Antibody Fv variants against a bacterial DNA polymerase subunit beta

The target is bacterial DNA polymerase subunit beta, possibly a single domain of it: MEQIQEFCQRWQVTEFALFGSVLRDDFRTDSDIDILITFSPTAKRGLTETLQMRDELQAIFNRPVDLIVKAAIERSENWLRRKNILESAQVIYAA

The starting Fv is: VH: QVQLVQSGAEVKKPGASVKVSCKASGYTYGLQIIHWVRQAPGQGLEWMGYIMNIIGLAKYNEKFKGKATMTSDTSASTAYMELSSLRSDDTAVYYCARTLNNEDGTEYWGQGTTVTVSS VL: DIVMTQSPSTLSASVGDRVTITCKASQSISNYLAWYQQKPGKAPKLLISDASSLQSGVPSRFSGSGSGTEFTLTISSLQPDDFATYFCQQDEKRPHTFGQGTKLEIK

The site combines a hydrophobic patch, including target Val22, Phe27, Ile60, Phe61 and Ile92, with a loop that presents Asp25, Arg28 and Thr29. At the start, the antibody's heavy chain (HC) covers the patch and reaches Thr29, while its light chain (LC) meets Asp25 and Arg28. Antibody residues are labelled HC or LC and numbered sequentially along each chain; residues without either label are the target's.

All structures and binding effects described here are computed, and nothing has been measured. Each mutant is compared with the parent sequence, meaning the best design up to that point.

The first mutant changes HC Gly30 to Phe and LC Arg94 to Trp, and is a far poorer predicted binder. In the parent sequence, HC Gly30 lies lightly against target residues Ala59 to Asn62, and LC Arg94 hydrogen bonds to the backbone of Arg24 and Asp25. The mutant cannot be placed reliably on the target, so neither aromatic ring can be singled out.

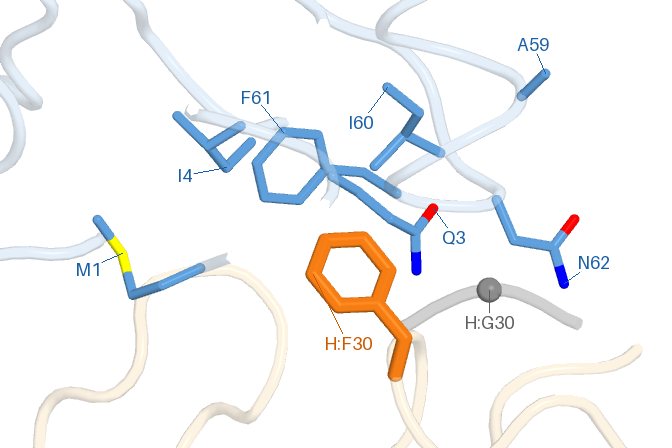
HC Gly30 to Phe, overlaid on the parent pose near Ile60, Phe61 and Asn62, with the old residue gray, the new one orange and the target blue. In every panel, a dashed line is a polar contact in that particular model; a bond that most other predictions lack is treated as absent in the text.

Changing HC Gly30 to Trp, LC Tyr32 to Trp and LC His96 to Tyr is computed to be highly unfavorable. LC Tyr32 normally rests on Arg28, and LC His96 grazes Phe27. All three replacements add bulk, which may crowd the interface, but there is no dependable model of the complex to check.

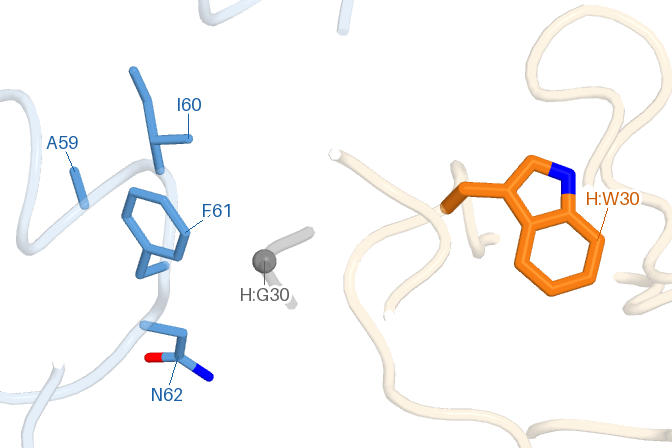
HC Gly30 to Trp, overlaid on the parent pose beside Ala59, Ile60, Phe61 and Asn62.

With HC Gly30 to Arg and LC Arg94 to Ile, the score is essentially unchanged, and the parent sequence stays. HC Arg30 hydrogen bonds to Gln3 and the Ile60 backbone, so a long, flexible side chain can fit here. LC Ile94 loses the bond to Arg24 but keeps its packing and backbone bond with Asp25. HC Lys59 gains contact with Leu23, while LC Lys93 loses its salt bridge to Asp25. Gains and losses may cancel.

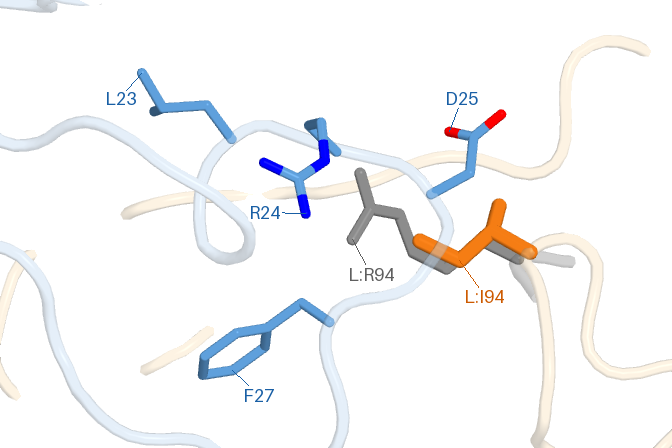
LC Arg94 to Ile beside Leu23, Arg24, Asp25 and Phe27.

A mutant pairing LC Tyr32 to Leu with LC Arg94 to Gly is far inferior by the score. It removes the ring that lies against Arg28 and the side chain that lies against Asp25. Glycine might also loosen the backbone that bonds to Asp25, although the binding geometry is too uncertain to confirm this.

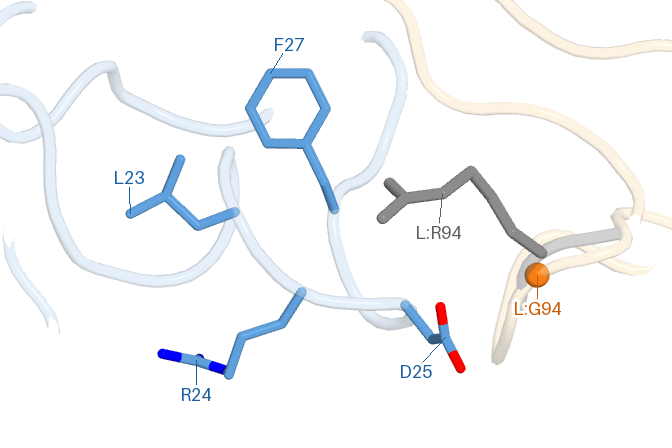
LC Arg94 to Gly, with Arg24, Asp25 and their neighbors.

HC Tyr29 to Lys together with LC Glu92 to Asp gives a better predicted binder, and both changes are carried forward. HC residue 29 only brushes Asn62 before and after. The shorter LC Asp92 stays near Asp25 and Asp26 and now also approaches Arg28, whose charge suits it. Elsewhere, HC Ile55 gains packing with Leu18 and HC Lys59 with Leu23, while HC Asn101 leaves Arg63. The faint contacts of the changed residues do not clearly explain the gain.

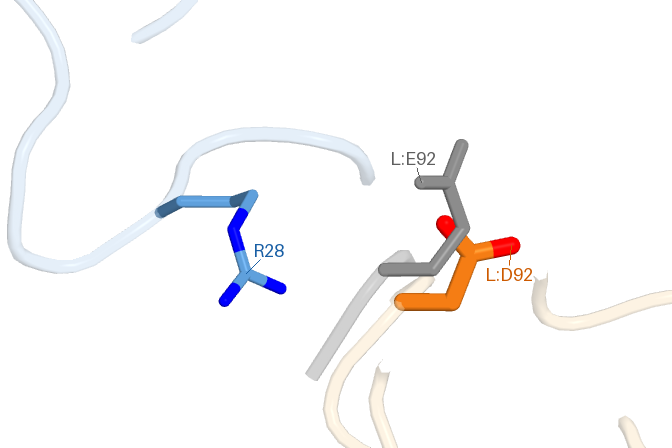
LC Glu92 to Asp near Arg28.

The mutant with HC Tyr50 to Lys and LC Lys93 to Tyr is expected to be a much weaker binder. LC Lys93 lies against Asp25 and forms a salt bridge with it, whereas the neutral tyrosine hardly reaches it. HC residue 50 trades a marginal contact with Phe27 for one with Asp25. LC Arg94 picks up a salt bridge to Asp25 but loses its bonds to the target backbone, suggesting a disturbed fit along the loop.

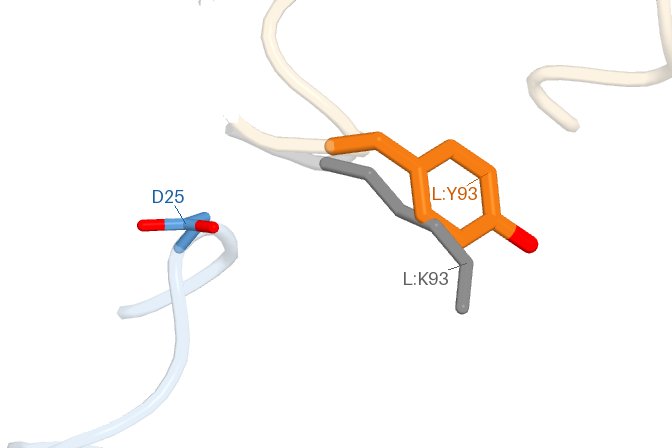
LC Lys93 to Tyr near Asp25, with the parent overlaid on the mutant pose.

LC Tyr32 to Glu combined with LC Asp91 to Tyr is inferior by the score. LC Glu32 makes a salt bridge to Arg28 in place of the ring's packing, but LC Tyr91 loses both the salt bridge and the backbone hydrogen bond to that arginine. A relocated negative charge apparently cannot replace the whole arrangement.

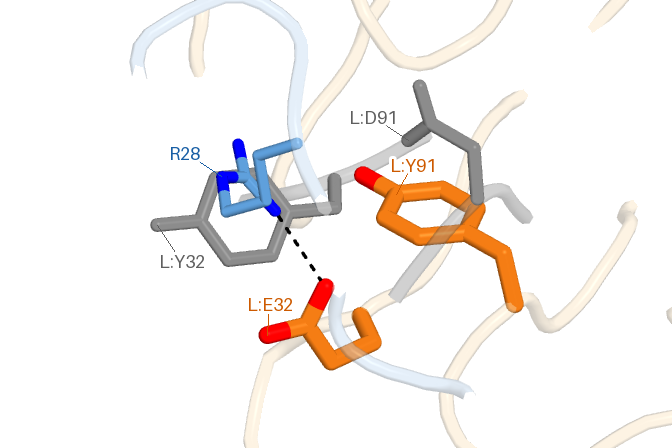
LC Asp91 to Tyr and LC Tyr32 to Glu around Arg28.

Changing HC Gly30 to Ala, HC Ile54 to Met and LC Tyr32 to Phe yields a poorer predicted binder. HC Ala30 gains packing with Asn62, and LC Phe32 still rests on Arg28. HC Met54 keeps the backbone bond to Met1 and the contact with Ile60, but exchanges Ile4 and Phe61 for polar Gln3. Next to it, HC Ile55 loses Leu18 and Phe61. Poorer coverage of the hydrophobic patch is a plausible cause, though no change is isolated.

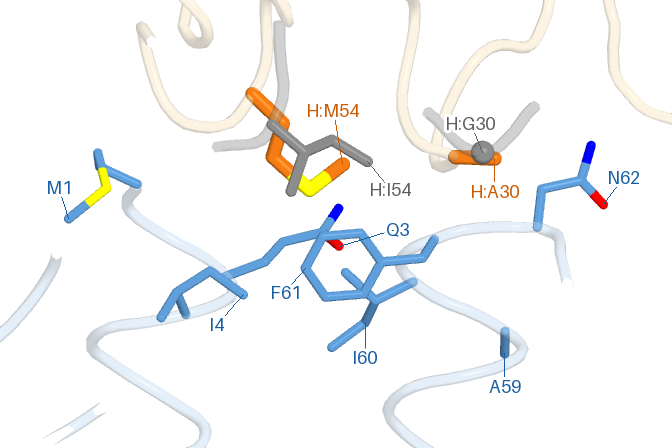
HC Ile54 to Met and HC Gly30 to Ala among Gln3, Ile4, Ile60, Phe61 and Asn62.

The combination of HC Tyr50 to Leu and LC Tyr32 to Glu is computed to be unfavorable. HC Leu50 gives up the light contact with Phe27. This time LC Glu32 scarcely meets Arg28, and both LC Asp50 and LC Asp91 lose their salt bridges to it. The ring of LC Tyr32 may help hold the arginine where these acids can reach it.

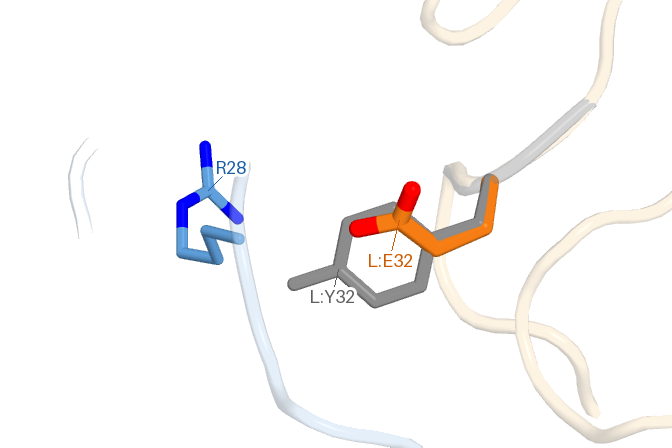
LC Tyr32 to Glu near Arg28, with the parent overlaid on the mutant pose.

A mutant carrying HC Leu100 to Ser, HC Glu103 to His and LC Arg94 to Ala is superior by the score and becomes the parent sequence. HC Ser100 makes a backbone hydrogen bond to Thr29, which the leucine only grazed, and HC His103 edges toward the same residue. LC Ala94 loses the bond to Arg24 but retains the packing and backbone bond with Asp25, while HC Lys59 gains a salt bridge to Asp25. The long arginine is thus dispensable in this setting, and the benefit may come from a closer fit to the loop.

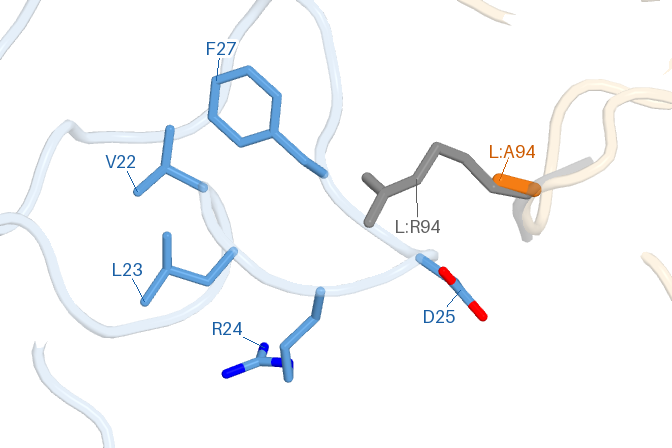
LC Arg94 to Ala beside Arg24, Asp25 and Phe27.

With HC Tyr50 to Phe, HC Ser100 to Lys and HC Asp104 to Glu, the Fv is expected to be a weaker binder. In the parent sequence, HC Asp104 lies against Arg28 and Thr29, forming a salt bridge with the former and a hydrogen bond to the backbone of the latter. Glutamate has the same charge but holds none of these contacts, hinting that length matters. HC Lys100 also loses the bond to Thr29, while HC Phe50 remains peripheral.

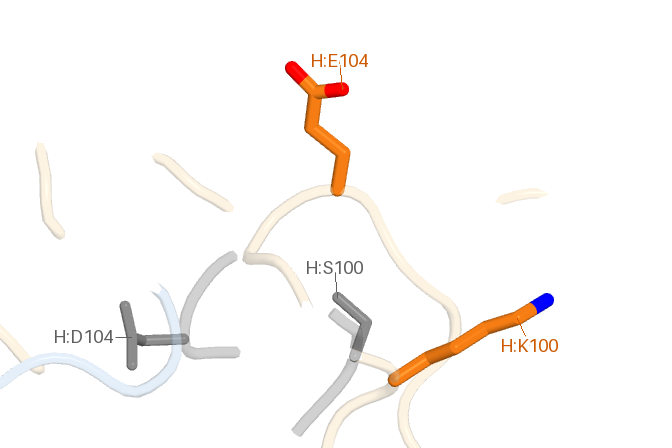
HC Asp104 to Glu and HC Ser100 to Lys, with the parent overlaid on the mutant pose.

HC Lys59 to Tyr with HC Asp104 to His makes a far poorer predicted binder. HC Tyr59 lies against Arg24 and Asp25, but lacks the lysine's salt bridge to Asp25 and its bond to the Leu23 backbone. HC His104 still touches Arg28 and finds a hydrogen bond to Asp30, yet loses the salt bridge and the hold on Thr29. Removing charge pairs on both sides of the loop probably costs more than the new contacts return.

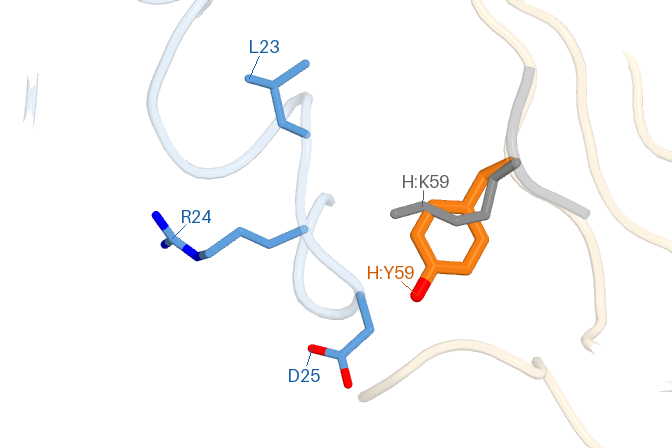
HC Lys59 to Tyr beside Leu23, Arg24 and Asp25.

Changing HC Thr99 to Gln and LC Asp91 to His is computed to be favorable, and both changes enter the parent sequence. The longer HC Gln99 hydrogen bonds to Thr29, which the threonine only skimmed, and HC His103 and HC Asp104 add bonds to it too. LC His91 gives up the salt bridge to Arg28 but, unlike the earlier tyrosine, keeps the backbone hydrogen bond. LC Asp92 also gains a backbone bond to Arg28. The richer network seems to outweigh the lost charge pair.

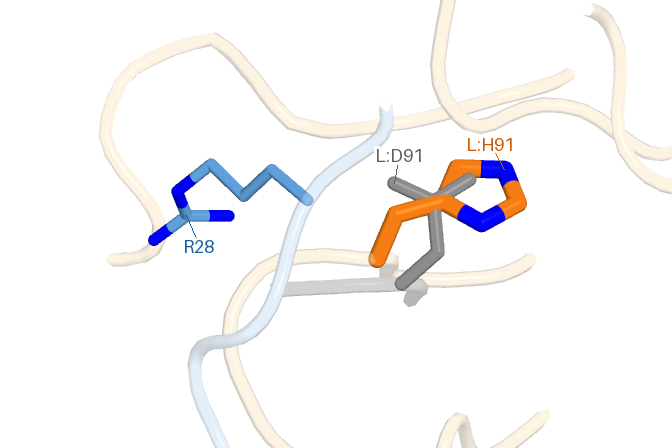
LC Asp91 to His next to Arg28.

The mutant with HC Leu31 to Asp, LC Tyr32 to Met and LC Lys93 to Leu is greatly inferior by the score. Both LC replacements keep their packing partners. HC Leu31, however, lies against Phe27, Phe61 and Arg63, and aspartate retains only Phe61, with its backbone bond shifting from Phe61 to Ile60. HC Ile33, HC Ile54 and HC Ile55 also lose some packing. A charge placed against the hydrophobic patch is a likely contributor.

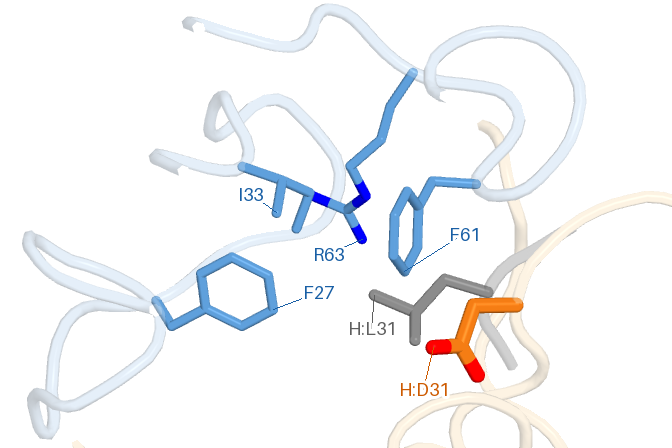
HC Leu31 to Asp among target Phe27, Ile33, Phe61 and Arg63.

HC Leu31 to Thr plus LC Lys93 to Arg is expected to give a weaker binder. LC Arg93 rests on Asp25 as the lysine does. HC Thr31 hydrogen bonds to the Ile60 backbone and still meets Phe61, but no longer spans Phe27 and Arg63, and HC Ile54 loses Ile4 and Phe61. Even without a charge, a small polar residue appears to be a poor substitute for leucine.

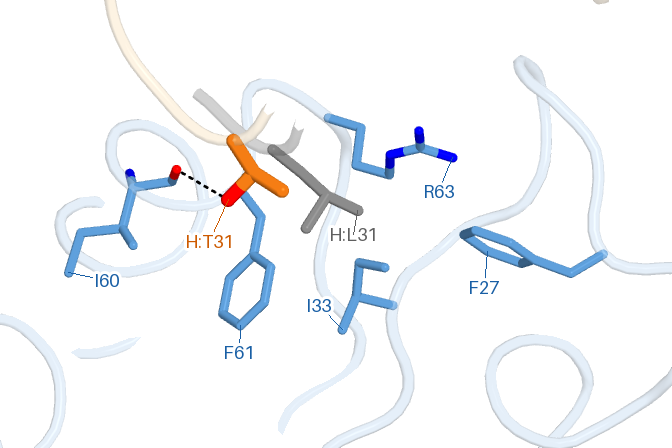
HC Leu31 to Thr among Phe27, Ile60, Phe61 and Arg63.

Changing HC Asn101 to His and LC Ser30 to Gly leaves predicted binding about the same, and neither change is kept. HC residue 101 only grazes Thr29 in either form, and LC residue 30 has no lasting contact with the target, which fits the neutral result.

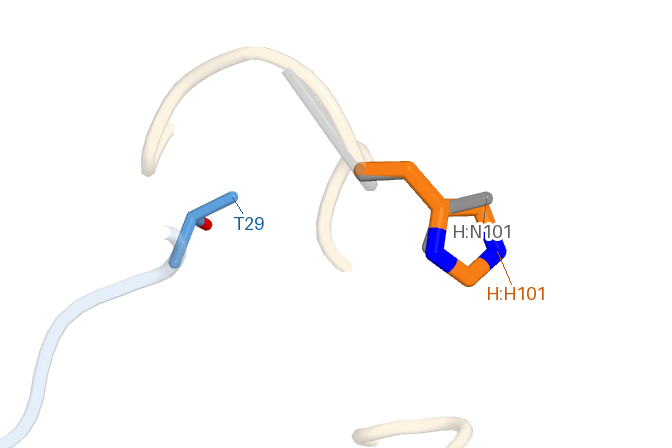
HC Asn101 to His near Thr29.

HC Asn101 to Leu with LC His96 to Gln is computed to be roughly neutral, so the parent sequence stands. HC Leu101 remains at the fringe of Thr29, and LC Gln96 loses only a faint contact with Asp25. New packing of HC Leu57 against Val22 and Leu23 brings no evident benefit.

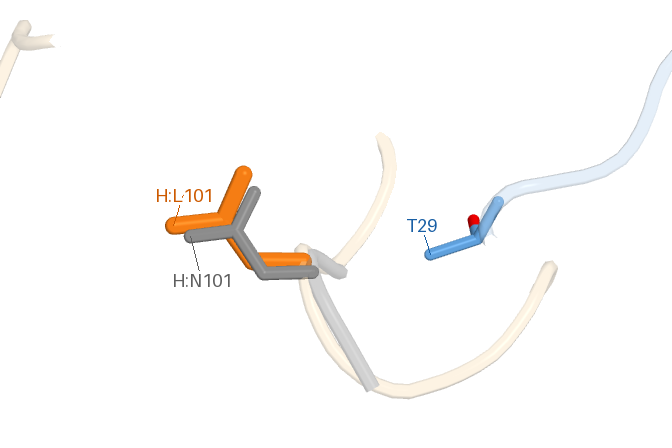
HC Asn101 to Leu near Thr29.

A mutant with HC Tyr50 to Phe, HC Ile54 to Phe and LC Ala94 to Lys is a much poorer predicted binder. HC Phe50 gains packing with Phe27 and Thr29, HC Phe54 keeps the isoleucine's hydrophobic partners, and LC Lys94 forms a salt bridge with Asp25. However, the backbone bonds from HC residue 54 to Met1 and from LC residue 94 to Asp25 disappear, and HC Leu31 leaves Phe27 and Arg63. The side-chain gains seem to come at the cost of how the backbone sits.

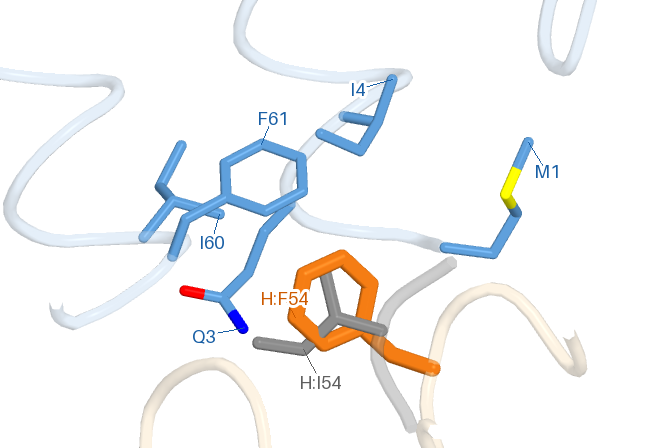
HC Ile54 to Phe among Met1, Gln3, Ile4, Ile60 and Phe61.

The best design overall carries HC Tyr29 to Lys, HC Thr99 to Gln, HC Leu100 to Ser, HC Glu103 to His, LC Asp91 to His, LC Glu92 to Asp and LC Arg94 to Ala. It is a far better predicted binder than the starting Fv, and its interface is modelled with confidence.

Its sequence is: VH: QVQLVQSGAEVKKPGASVKVSCKASGYTKGLQIIHWVRQAPGQGLEWMGYIMNIIGLAKYNEKFKGKATMTSDTSASTAYMELSSLRSDDTAVYYCARQSNNHDGTEYWGQGTTVTVSS VL: DIVMTQSPSTLSASVGDRVTITCKASQSISNYLAWYQQKPGKAPKLLISDASSLQSGVPSRFSGSGSGTEFTLTISSLQPDDFATYFCQQHDKAPHTFGQGTKLEIK

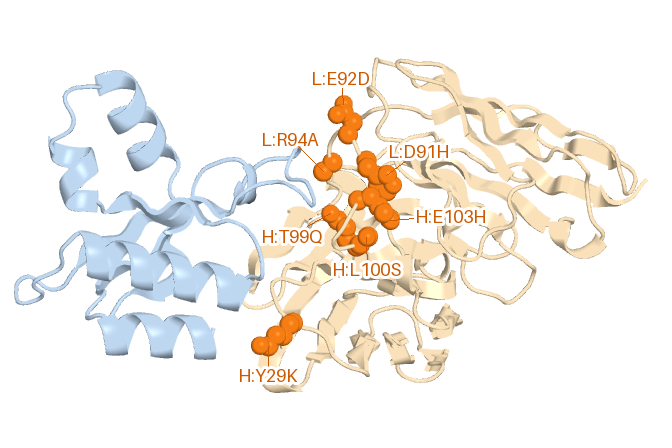
The whole final complex, with the target pale blue, the Fv pale orange and side chains that differ from the start as orange spheres.

On the hydrophobic patch, the predictions favor nonpolar, nonaromatic side chains. HC Leu31, HC Ile33 and HC Met52 cover Phe27, while HC Ile54 and HC Ile55 cover Ile4, Leu18, Ile60, Phe61 and Ile92. Backbone bonds from HC Leu31 to Phe61 and from HC Ile54 to Met1 accompany this packing.

Along the loop, they favor close hydrogen bonding and well-placed charges. Thr29 is held by HC Gln99, the short acid HC Asp104, and the backbones of HC Ser100 and HC His103. Arg28 takes the ring of LC Tyr32, backbone bonds from LC His91 and LC Asp92, and a salt bridge from the latter. Asp25 pairs with HC Lys59 and rests against LC Lys93 and LC Ala94, where a small side chain is enough to keep the backbone bond.

The predictions argue against polar residues at HC 31, aromatic rings at HC 30, methionine or phenylalanine at HC 54, and replacing HC Tyr50, HC Lys59, HC Asp104, LC Tyr32 or LC Lys93. Each of these warnings rests on mutants with several changes, so none is established alone. HC 101 appears tolerant. Overall, the favored designs add hydrogen bonds around Arg28 and Thr29 while keeping the hydrophobic patch covered.